Student: The target is cytokinin riboside 5'-monophosphate phosphoribohydrolase from Actinomycetota.

Target sequence: MTVCVFCASKDGVNEDIQQLAKELGKQIAGNGLRLVYGGAQVGLMGLVADAALENNGDVIGVIPKTLAQREIAHPRITSLVVTANMHERKEKMYDLADAFIALPGGMGTLEEIFEAATWTKLGMHTNQTYKPVVLLDNGKFWKDIISFLDFQVSAGFVSKESREIVLSASTVNEAIRLAIEISAVRS

Starting minibinder: SKYEELMKKLKEVLKELVENEENFKKYMEKLIKVFMELAKVSKTKEEYREIYDELKKYSKKLAEKYEKDENSQKILVKGAALMWMASSLKAKIN

The predicted pose of the binder on its target:
Amino acid sequence: MTVCVFCASKDGVNEDIQQLAKELGKQIAGNGLRLVYGGAQVGLMGLVADAALENNGDVIGVIPKTLAQREIAHPRITSLVVTANMHERKEKMYDLADAFIALPGGMGTLEEIFEAATWTKLGMHTNQTYKPVVLLDNGKFWKDIISFLDFQVSAGFVSKESREIVLSASTVNEAIRLAIEISAVRS
Amino acid sequence: SKYEELMKKLKEVLKELVENEENFKKYMEKLIKVFMELAKVSKTKEEYREIYDELKKYSKKLAEKYEKDENSQKILVKGAALMWMASSLKAKIN
């Protein structure tokens, strides 16, 4: 089973979020799961990948040619896939994954979250596989976005089925449990 | 036409949402209402594409604002809303 992690390549993020990233990488590897991520050596991406490698995990990085120097492709991961552009990067990440876990990030992370969720909603994944997206934080970062998603359901704008694709967790163990259980049951 | 009036309202609401830091709930409710009304009157792939393109245009503007104010949760929530709405149209324009 493969879990794709969405997160920022940028350093300087809150130390609690850095620890969350390290624990996530450790626990993905410790649960025998394969990690797919953006392929960068630095920032939260690097922390997740390093932690998985330190725990003997299989790590696949996906990085576009245009960003490989800027994000500094990770030299020690199990496999590195180089794509022509960002669209191919995201498509490859989605194809390899059975589920997605997103750490706190910016607009690029949001784009990945909702594009992946849309692929699940529309049956666009290979064999129309159902792939959940889990928002993982320390209980604070995703709060307003989660409230907005819940509002859309209560107001009748989004179906309960569509809403259920995007889940939340405040601990790494909860996020991994959701990723494993939902992808196994719904697939 | 009704479509043209609603598209004008959509553009106005998107501009207000992106430019205003306050009254998030008010502008989001307006946006959702206009979007739902547009969905009821839209008939052609070209009309759905126009709505999609407008949502993506303002998503880009929010991304630019986020680069200058990179810890703003308000910008992130607005971005999430526009991206989710744009994604709902994907099947209609393909």
């Amino acid at each position: 089973m493969t879990v794709c992690v969405f997160c920022a390549s940028k350093d300087g993020v809150n130390e609690d979020i850095q620890q969350l990233a390290k624990e996530l990488g450790k626990q993905i590897a410790g649960n025998g799961l394969r990690l797919v991520y953006g392929g960068a050596q630095v920032g939260l991406m690097g922390l997740v990948a390093d932690a998985a490698l330190e725990n003997n995990g299989d790590v696949i990085g996906v990085i576009p040619k245009t960003l490989a120097q800027r994000e500094i492709a990770h030299p020690r991961i199990t496999s590195l896939v180089v794509t022509a552009n960002m669209h191919e990067r995201k498509e490859k990440m989605y194809d390899l994954a059975d589920a997605f876990i997103a750490l706190p990030g910016g607009m690029g992370t949001l784009e990945e979250i909702f594009e992946a969720a849309t692929w699940t909603k529309l049956g666009m994944h290979t064999n129309q596989t159902y792939k959940p997206v889990v928002l993982l934080d320390n209980g604070k970062f995703w709060k307003d976005i989660i409230s907005f998603l819940d509002f859309q359901v209560s107001a009748g704008f989004v179906s309960k089925e569509s809403r259920e694709i995007v889940l939340s967790a405040s601990t790494v163990n909860e996020a991994i449990r959701l990723a494993i259980e939902i992808s196994a049951v719904r697939s | 036409s009704k479509y043209e009036e609603l598209m004008k309202k959509l553009k106005e609401v998107l501009k207000e949402l992106v430019e205003n830091e306050e009254n998030f709930k008010k502008y989001m409710e307006k946006l959702i209402k206009v979007f739902m009304e547009l969905a009821k009157v839209s008939k052609t792939k070209e009309e759905y594409r126009e709505i999609y393109d407008e949502l993506k245009k303002y998503s880009k503007k929010l991304a630019e604002k986020y680069e200058k104010d990179e810890n703003s949760q308000k910008i992130l929530v607005k971005g999430a809303a526009l991206m989710w709405m744009a994604s709902s149209l994907k099947a209609k324009i393909n």

All structures and binding outcomes here are computed, not measured.

The first mutant carries Q73→I and L76→F. Binder Q73 touches target F141, and L76 rests against target G106, M107, L110 and F141. Does predicted affinity rise or fall?

Tutor: It falls sharply, leaving no reliable binding mode. Phenylalanine may crowd the space leucine fills, though Q73→I could share the blame. The starting design remains the incumbent.

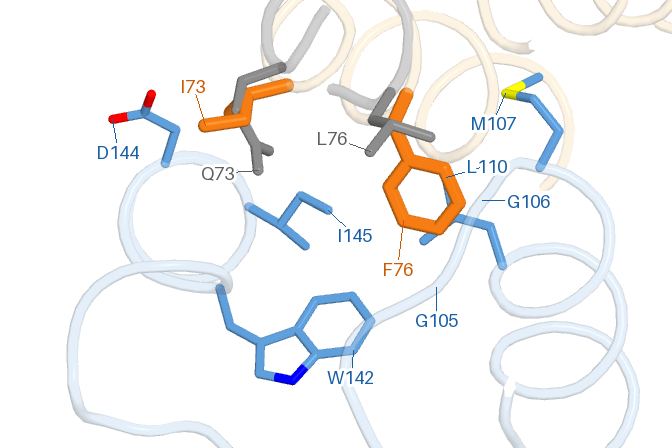
L76→F and Q73→I overlaid on the incumbent's pose near target G106, M107 and L110, with old side chains gray, new ones orange and target residues blue. Dashes in these pictures mark polar contacts in a single prediction; the description keeps to bonds found in a majority of the models.

Student: Y66 lies against target G106 and M107, and A80 against F114 and I145. Do Y66→A and A80→S hurt?

Tutor: Yes, predicted binding suffers badly, and the binder cannot be placed with confidence. Losing the ring or putting a hydroxyl among greasy side chains could each be responsible.

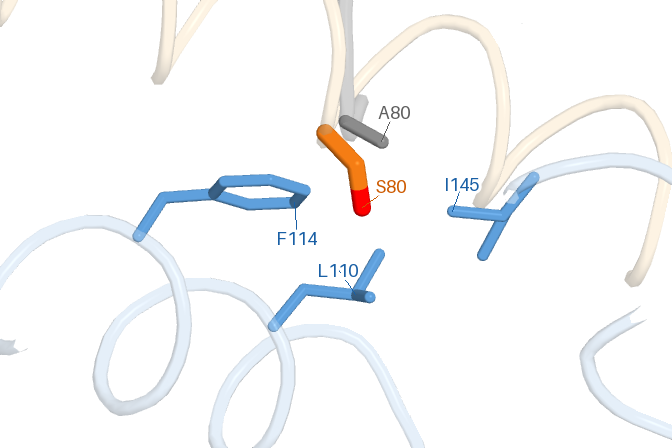
A80→S overlaid on the incumbent's pose, with target L110, F114 and I145.

Student: I75 only grazes target M107, and A91 grazes L122. Which way does affinity move with I75→L and A91→K?

Tutor: Far downward in the prediction, with no dependable pose. Such light contacts don't explain the drop.

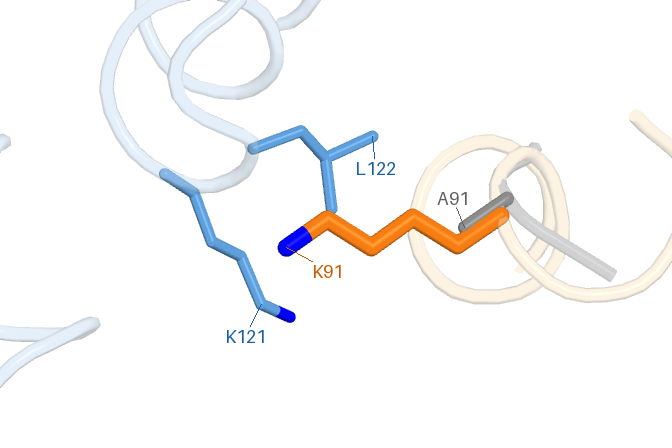
A91→K overlaid on the incumbent's pose, with target K121 and L122.

Student: S87 hydrogen-bonds to target T118, and L76 sits by M107 and L110. Do L76→Q and S87→A make the binder stickier?

Tutor: No, it is predicted to be much less sticky, and its placement is uncertain. A polar amide probably suits leucine's oily surroundings poorly, although the serine hydroxyl goes too.

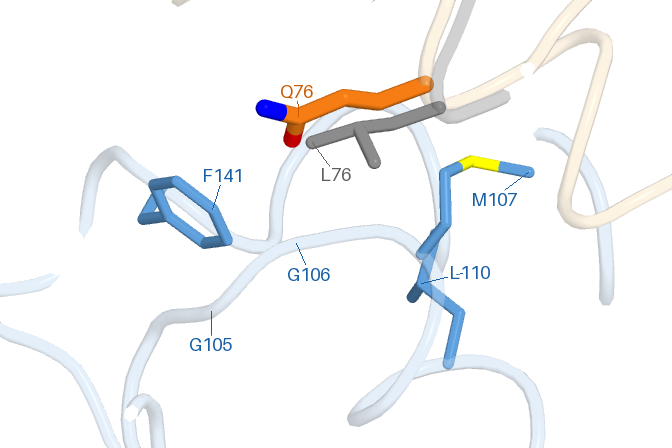
L76→Q with target M107, L110 and F141.

Student: A81 touches target F148. Does A81→Q, with L76→A at that same oily patch, reduce binding?

Tutor: Yes, predicted binding drops steeply, again without a trustworthy pose. Alanine may leave a hollow, or glutamine may not fit. Larger, polar and smaller replacements for L76 all fare badly, but none comes alone.

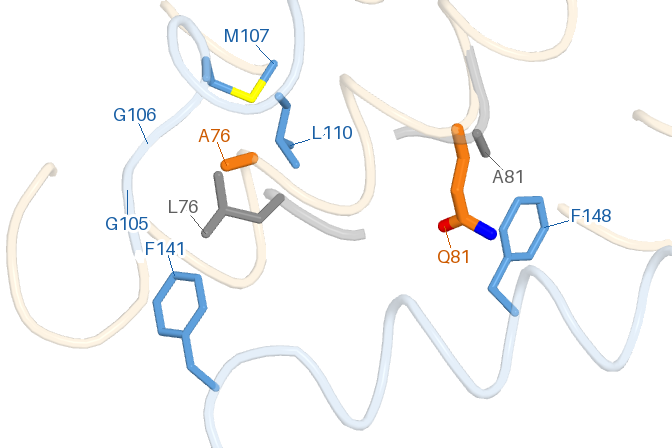
L76→A and A81→Q overlaid on the incumbent's pose, with target L110, F141 and F148.

Student: K26 has no lasting target contact, while M28 touches target F148. Is K26→E with M28→Q an upgrade?

Tutor: Yes, a predicted upgrade, and the new incumbent. Q28 reaches target F151 as well as F148, and binder M83 picks up target M107. Broader coverage of the rings may help, though E26, still without steady contact, could act indirectly.

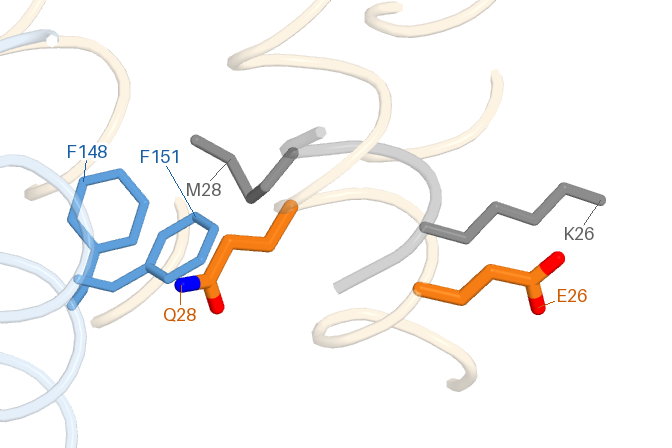
M28→Q and K26→E with target F148 and F151.

Student: Next come Q28→T, at those two rings, and N71→D, in a loop with no stable target contact. Is affinity gained or lost?

Tutor: The model says lost. T28 keeps target F148 but loses F151, and D71 adds no contact. Short, branched threonine may suit this helix poorly, but the added charge could also matter.

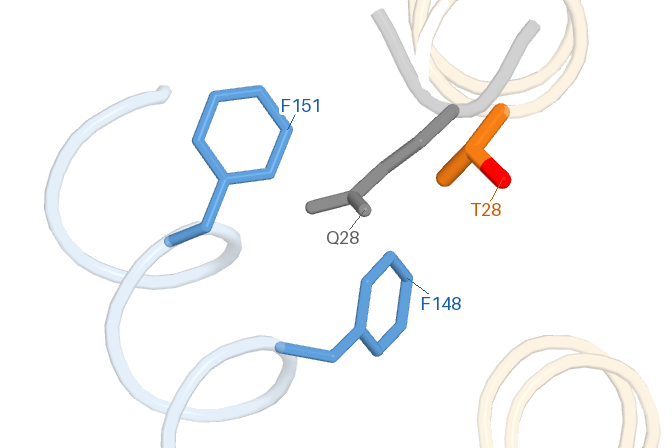
Q28→T with target F148 and F151.

Student: I32 contacts target F148, F151 and F157, while S88 brushes K121 and F157. Do I32→G and S88→I hurt?

Tutor: No, they help predicted binding greatly, and this becomes the incumbent. G32 merely skims target F157, and I88 leans on K121. Binder K56 gains a salt bridge to target E111, K33 meets F157, and S87 hydrogen-bonds to the F114 backbone, although some contacts go, including Q28 with F148. Removing bulk may let the helices reseat, but neither mutation can be credited alone.

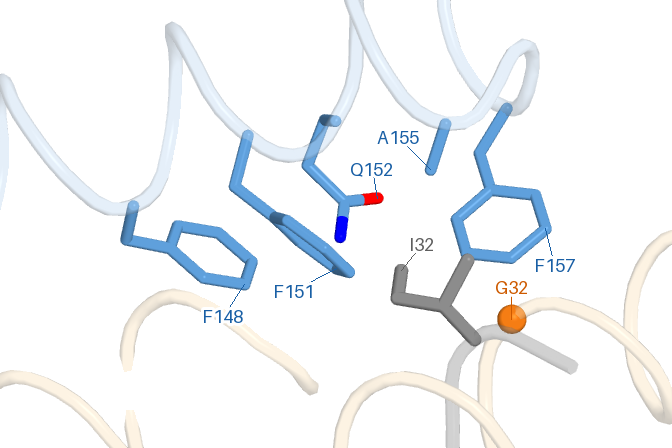
I32→G with target F148, F151 and F157.

Student: Y66 covers target G106 and M107, and binder K90 forms a salt bridge with target E115. Where do Y66→Q and K90→N send affinity?

Tutor: Steeply downward, as modelled. Q66 hardly reaches its partners, and N90 loses the bridge. Both the flat ring and the charge pair plausibly matter.

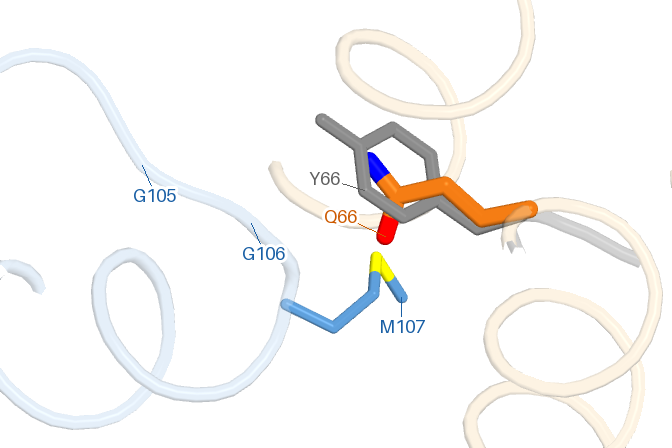
Y66→Q with target G105, G106 and M107.

Student: A63, like Y66, touches target M107. Is the binder stickier with A63→L and Y66→V?

Tutor: No, far less sticky by prediction, with no convincing pose. Leucine may crowd M107, and every mutant lacking Y66 has done badly, which suggests that its ring is useful.

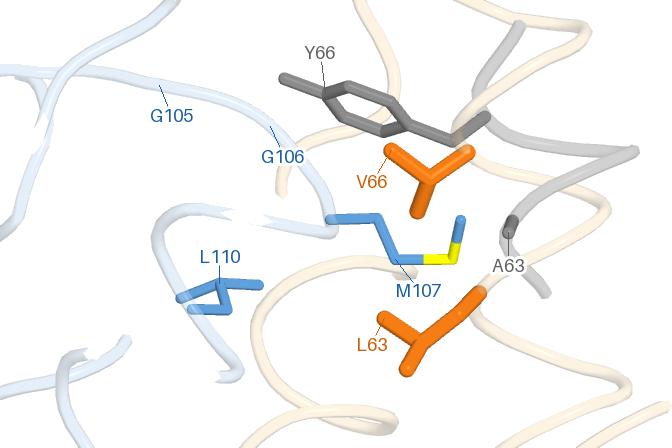
Y66→V and A63→L with target G106, M107 and L110.

Student: E29 touches target F151, and M83 touches M107, L110 and E111. Do E29→V and M83→L reduce binding?

Tutor: No, they increase predicted binding, so both join the incumbent. V29 keeps target F151, L83 keeps L110 and E111 but not M107, and binder Q28 gains a hydrogen bond to target Q152. Valine probably suits an aromatic neighbor better than a carboxylate does, though leucine may contribute.

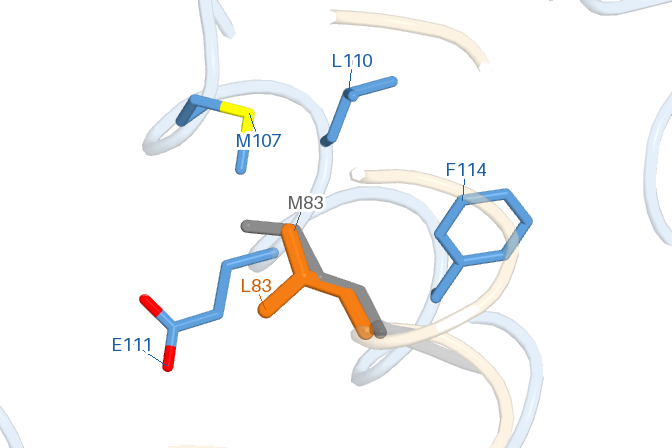
M83→L with target M107, L110 and E111.

Student: E70 now just brushes target K10, and V77 sits against D144, I145 and F148. Are E70→K and V77→I an upgrade?

Tutor: More of a predicted sidegrade, so the incumbent stays. I77 keeps the same partners, K70 has none, and Q28 loses its hydrogen bond. The E70 charge seems dispensable, and a little extra bulk at 77 seems tolerated.

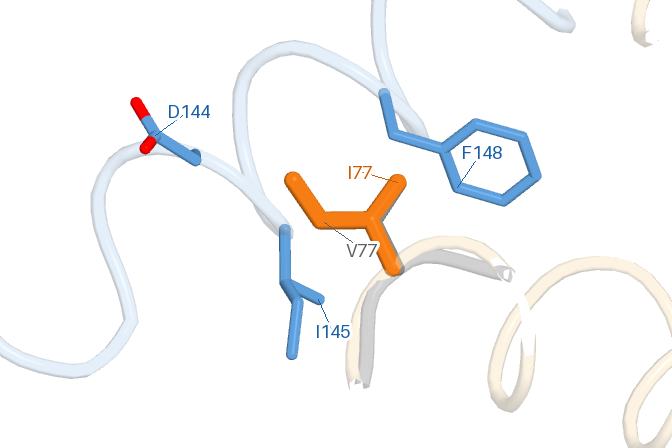
V77→I with target D144, I145 and F148.

Student: Q28 touches target F148 and F151 and bonds to Q152. Binder K90 pairs with target E115 but lies near the target's own K90. Do Q28→L and K90→R gain or lose affinity?

Tutor: Neither, as predicted, and they aren't kept. L28 holds only target F148, while R90 lightly touches H87 and E115. Perhaps easing the lysine repulsion offsets the losses, or those polar contacts count for little.

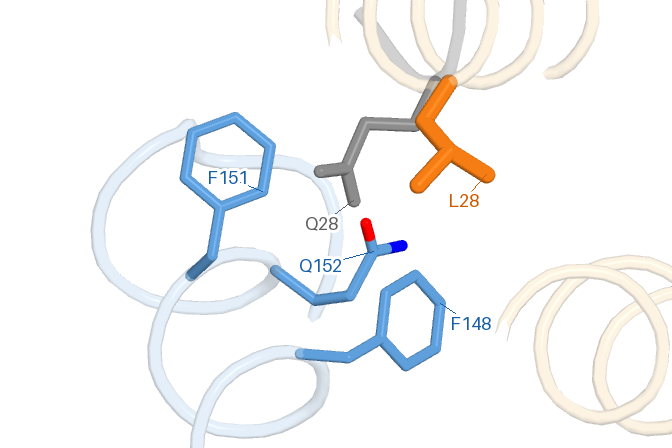
Q28→L with target F148, F151 and Q152.

Student: W84 nestles among target F114, F148, L149, Q152 and V158, and A91 touches M124. Do W84→F and A91→Y hurt?

Tutor: Yes, they hurt predicted binding. F84 loses target L149 and Q152. Y91 hydrogen-bonds to target E115 and W119 and spreads over T118 and L122, yet that apparently cannot make up for the smaller ring at 84.

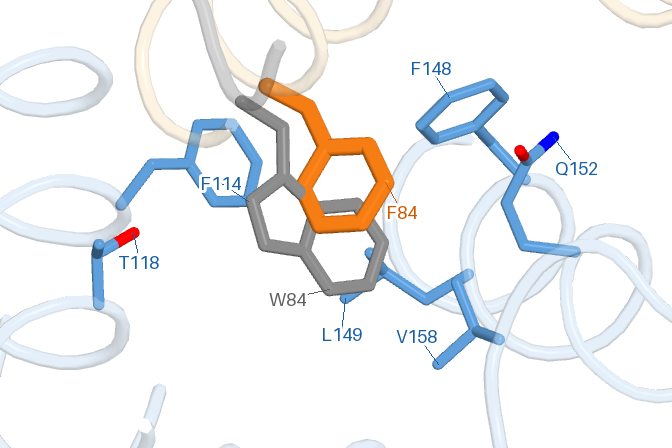
W84→F with target F114, L149, Q152 and V158.

Student: G79 skims target M107 and L110, and S87 hydrogen-bonds to T118 and the F114 backbone. How does affinity move with G79→A and S87→A?

Tutor: It stays put in the model, and so does the incumbent. A79 meets target M107, and A87 still rests on F114 and E115 without the hydrogen bonds. Small size may matter more than the hydroxyl, which points toward L76→Q as the earlier culprit.

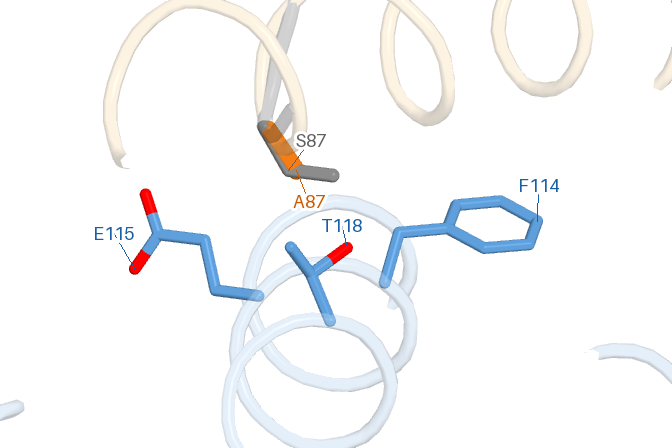
S87→A with target F114, E115 and T118.

Student: G32 skims target F157, and V77 touches D144, I145 and F148. Do G32→F and V77→F make it stickier?

Tutor: No, much less sticky, the model says. F32 reaches target F148, Q152 and F157, but F77 loses I145, binder A80 loses F148, and Q28 loses its hydrogen bond. The rings may wedge the surfaces apart, consistent with the earlier gain when position 32 shrank.

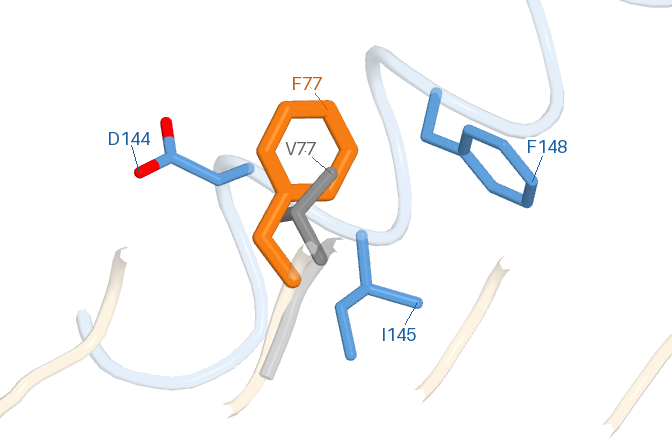
V77→F with target D144, I145 and F148.

Student: A81 touches target F148, and S87 lies against F114 and E115. Do A81→S and S87→D reduce binding?

Tutor: Yes, the predicted reduction is large. S81 keeps target F148. D87 bonds to the backbone of target E115 but sits near its negative charge. Repulsion is a likely cause, since alanine is tolerated there, though S81 may add to it.

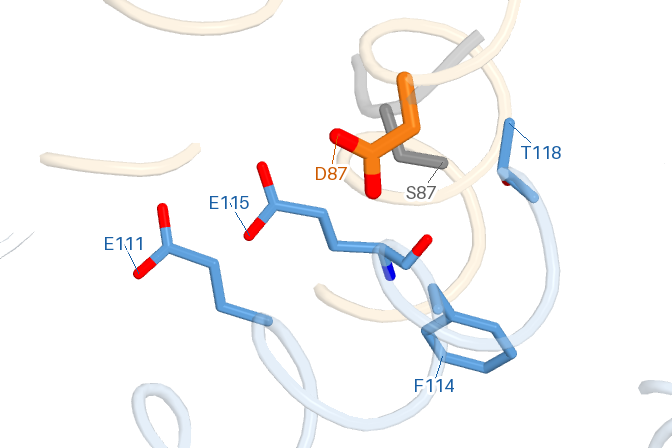
S87→D with target E111, E115 and T118.

Student: Q73 grazes target F141 and D144, and W84 fills the patch around F114 and L149. Is Q73→W with W84→Y an upgrade?

Tutor: No, a large predicted downgrade, with no credible pose. Tyrosine, like phenylalanine, may cover tryptophan's site poorly, and W73 may be too bulky.

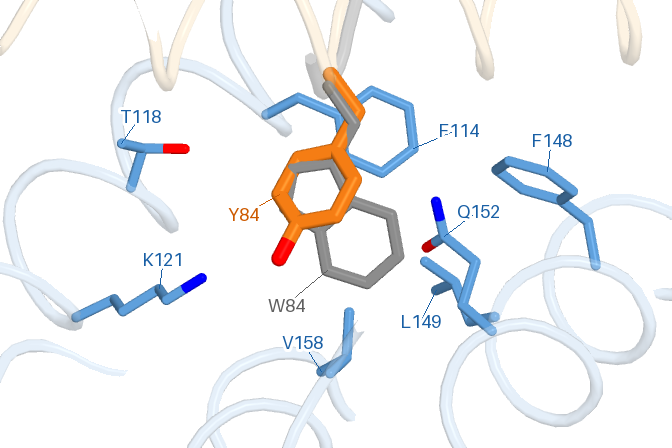
W84→Y with target F114, L149, Q152 and V158.

Student: Which design comes out best, and what does this target want?

Tutor: The incumbent, carrying K26→E, M28→Q, E29→V, I32→G, M83→L and S88→I, is predicted to bind far better than the start.

Final sequence: SKYEELMKKLKEVLKELVENEENFKEYQVKLGKVFMELAKVSKTKEEYREIYDELKKYSKKLAEKYEKDENSQKILVKGAALLWMASILKAKIN

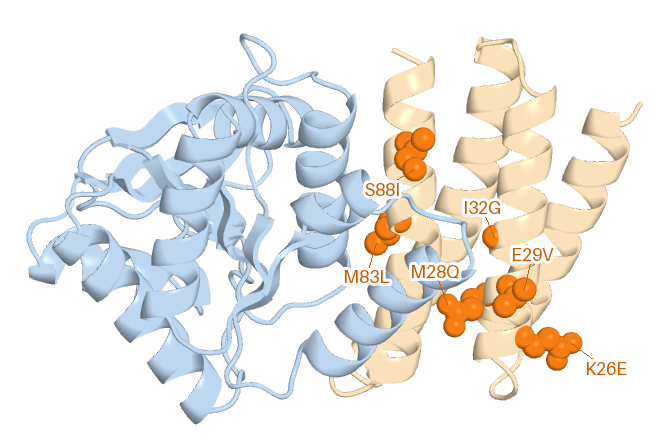
The final complex, with the target pale blue, the binder pale orange and changed side chains as orange spheres.

Tutor: Mutations came in pairs, so individual preferences are inferences. The predictions favor a closely fitted hydrophobic core on the binder's fourth helix: tryptophan at 84 against target F114, L149 and V158, leucines at 76 and 83 against L110, and valine or isoleucine at 77 against I145 and F148. Around it, they favor Y66 over target G106, V29 on F151, glutamine or leucine at 28 beside F148, and G32 together with I88. Positions 63, 80, 81 and 87 appear best kept small, and binder K56 and K90 complement target E111 and E115.

They disfavor aromatic bulk at 32 and 77, replacing Y66, L76 or W84, polar residues at 80 and 81, and an acid at 87 beside target E115. Fit appears to matter more than simply adding contacts.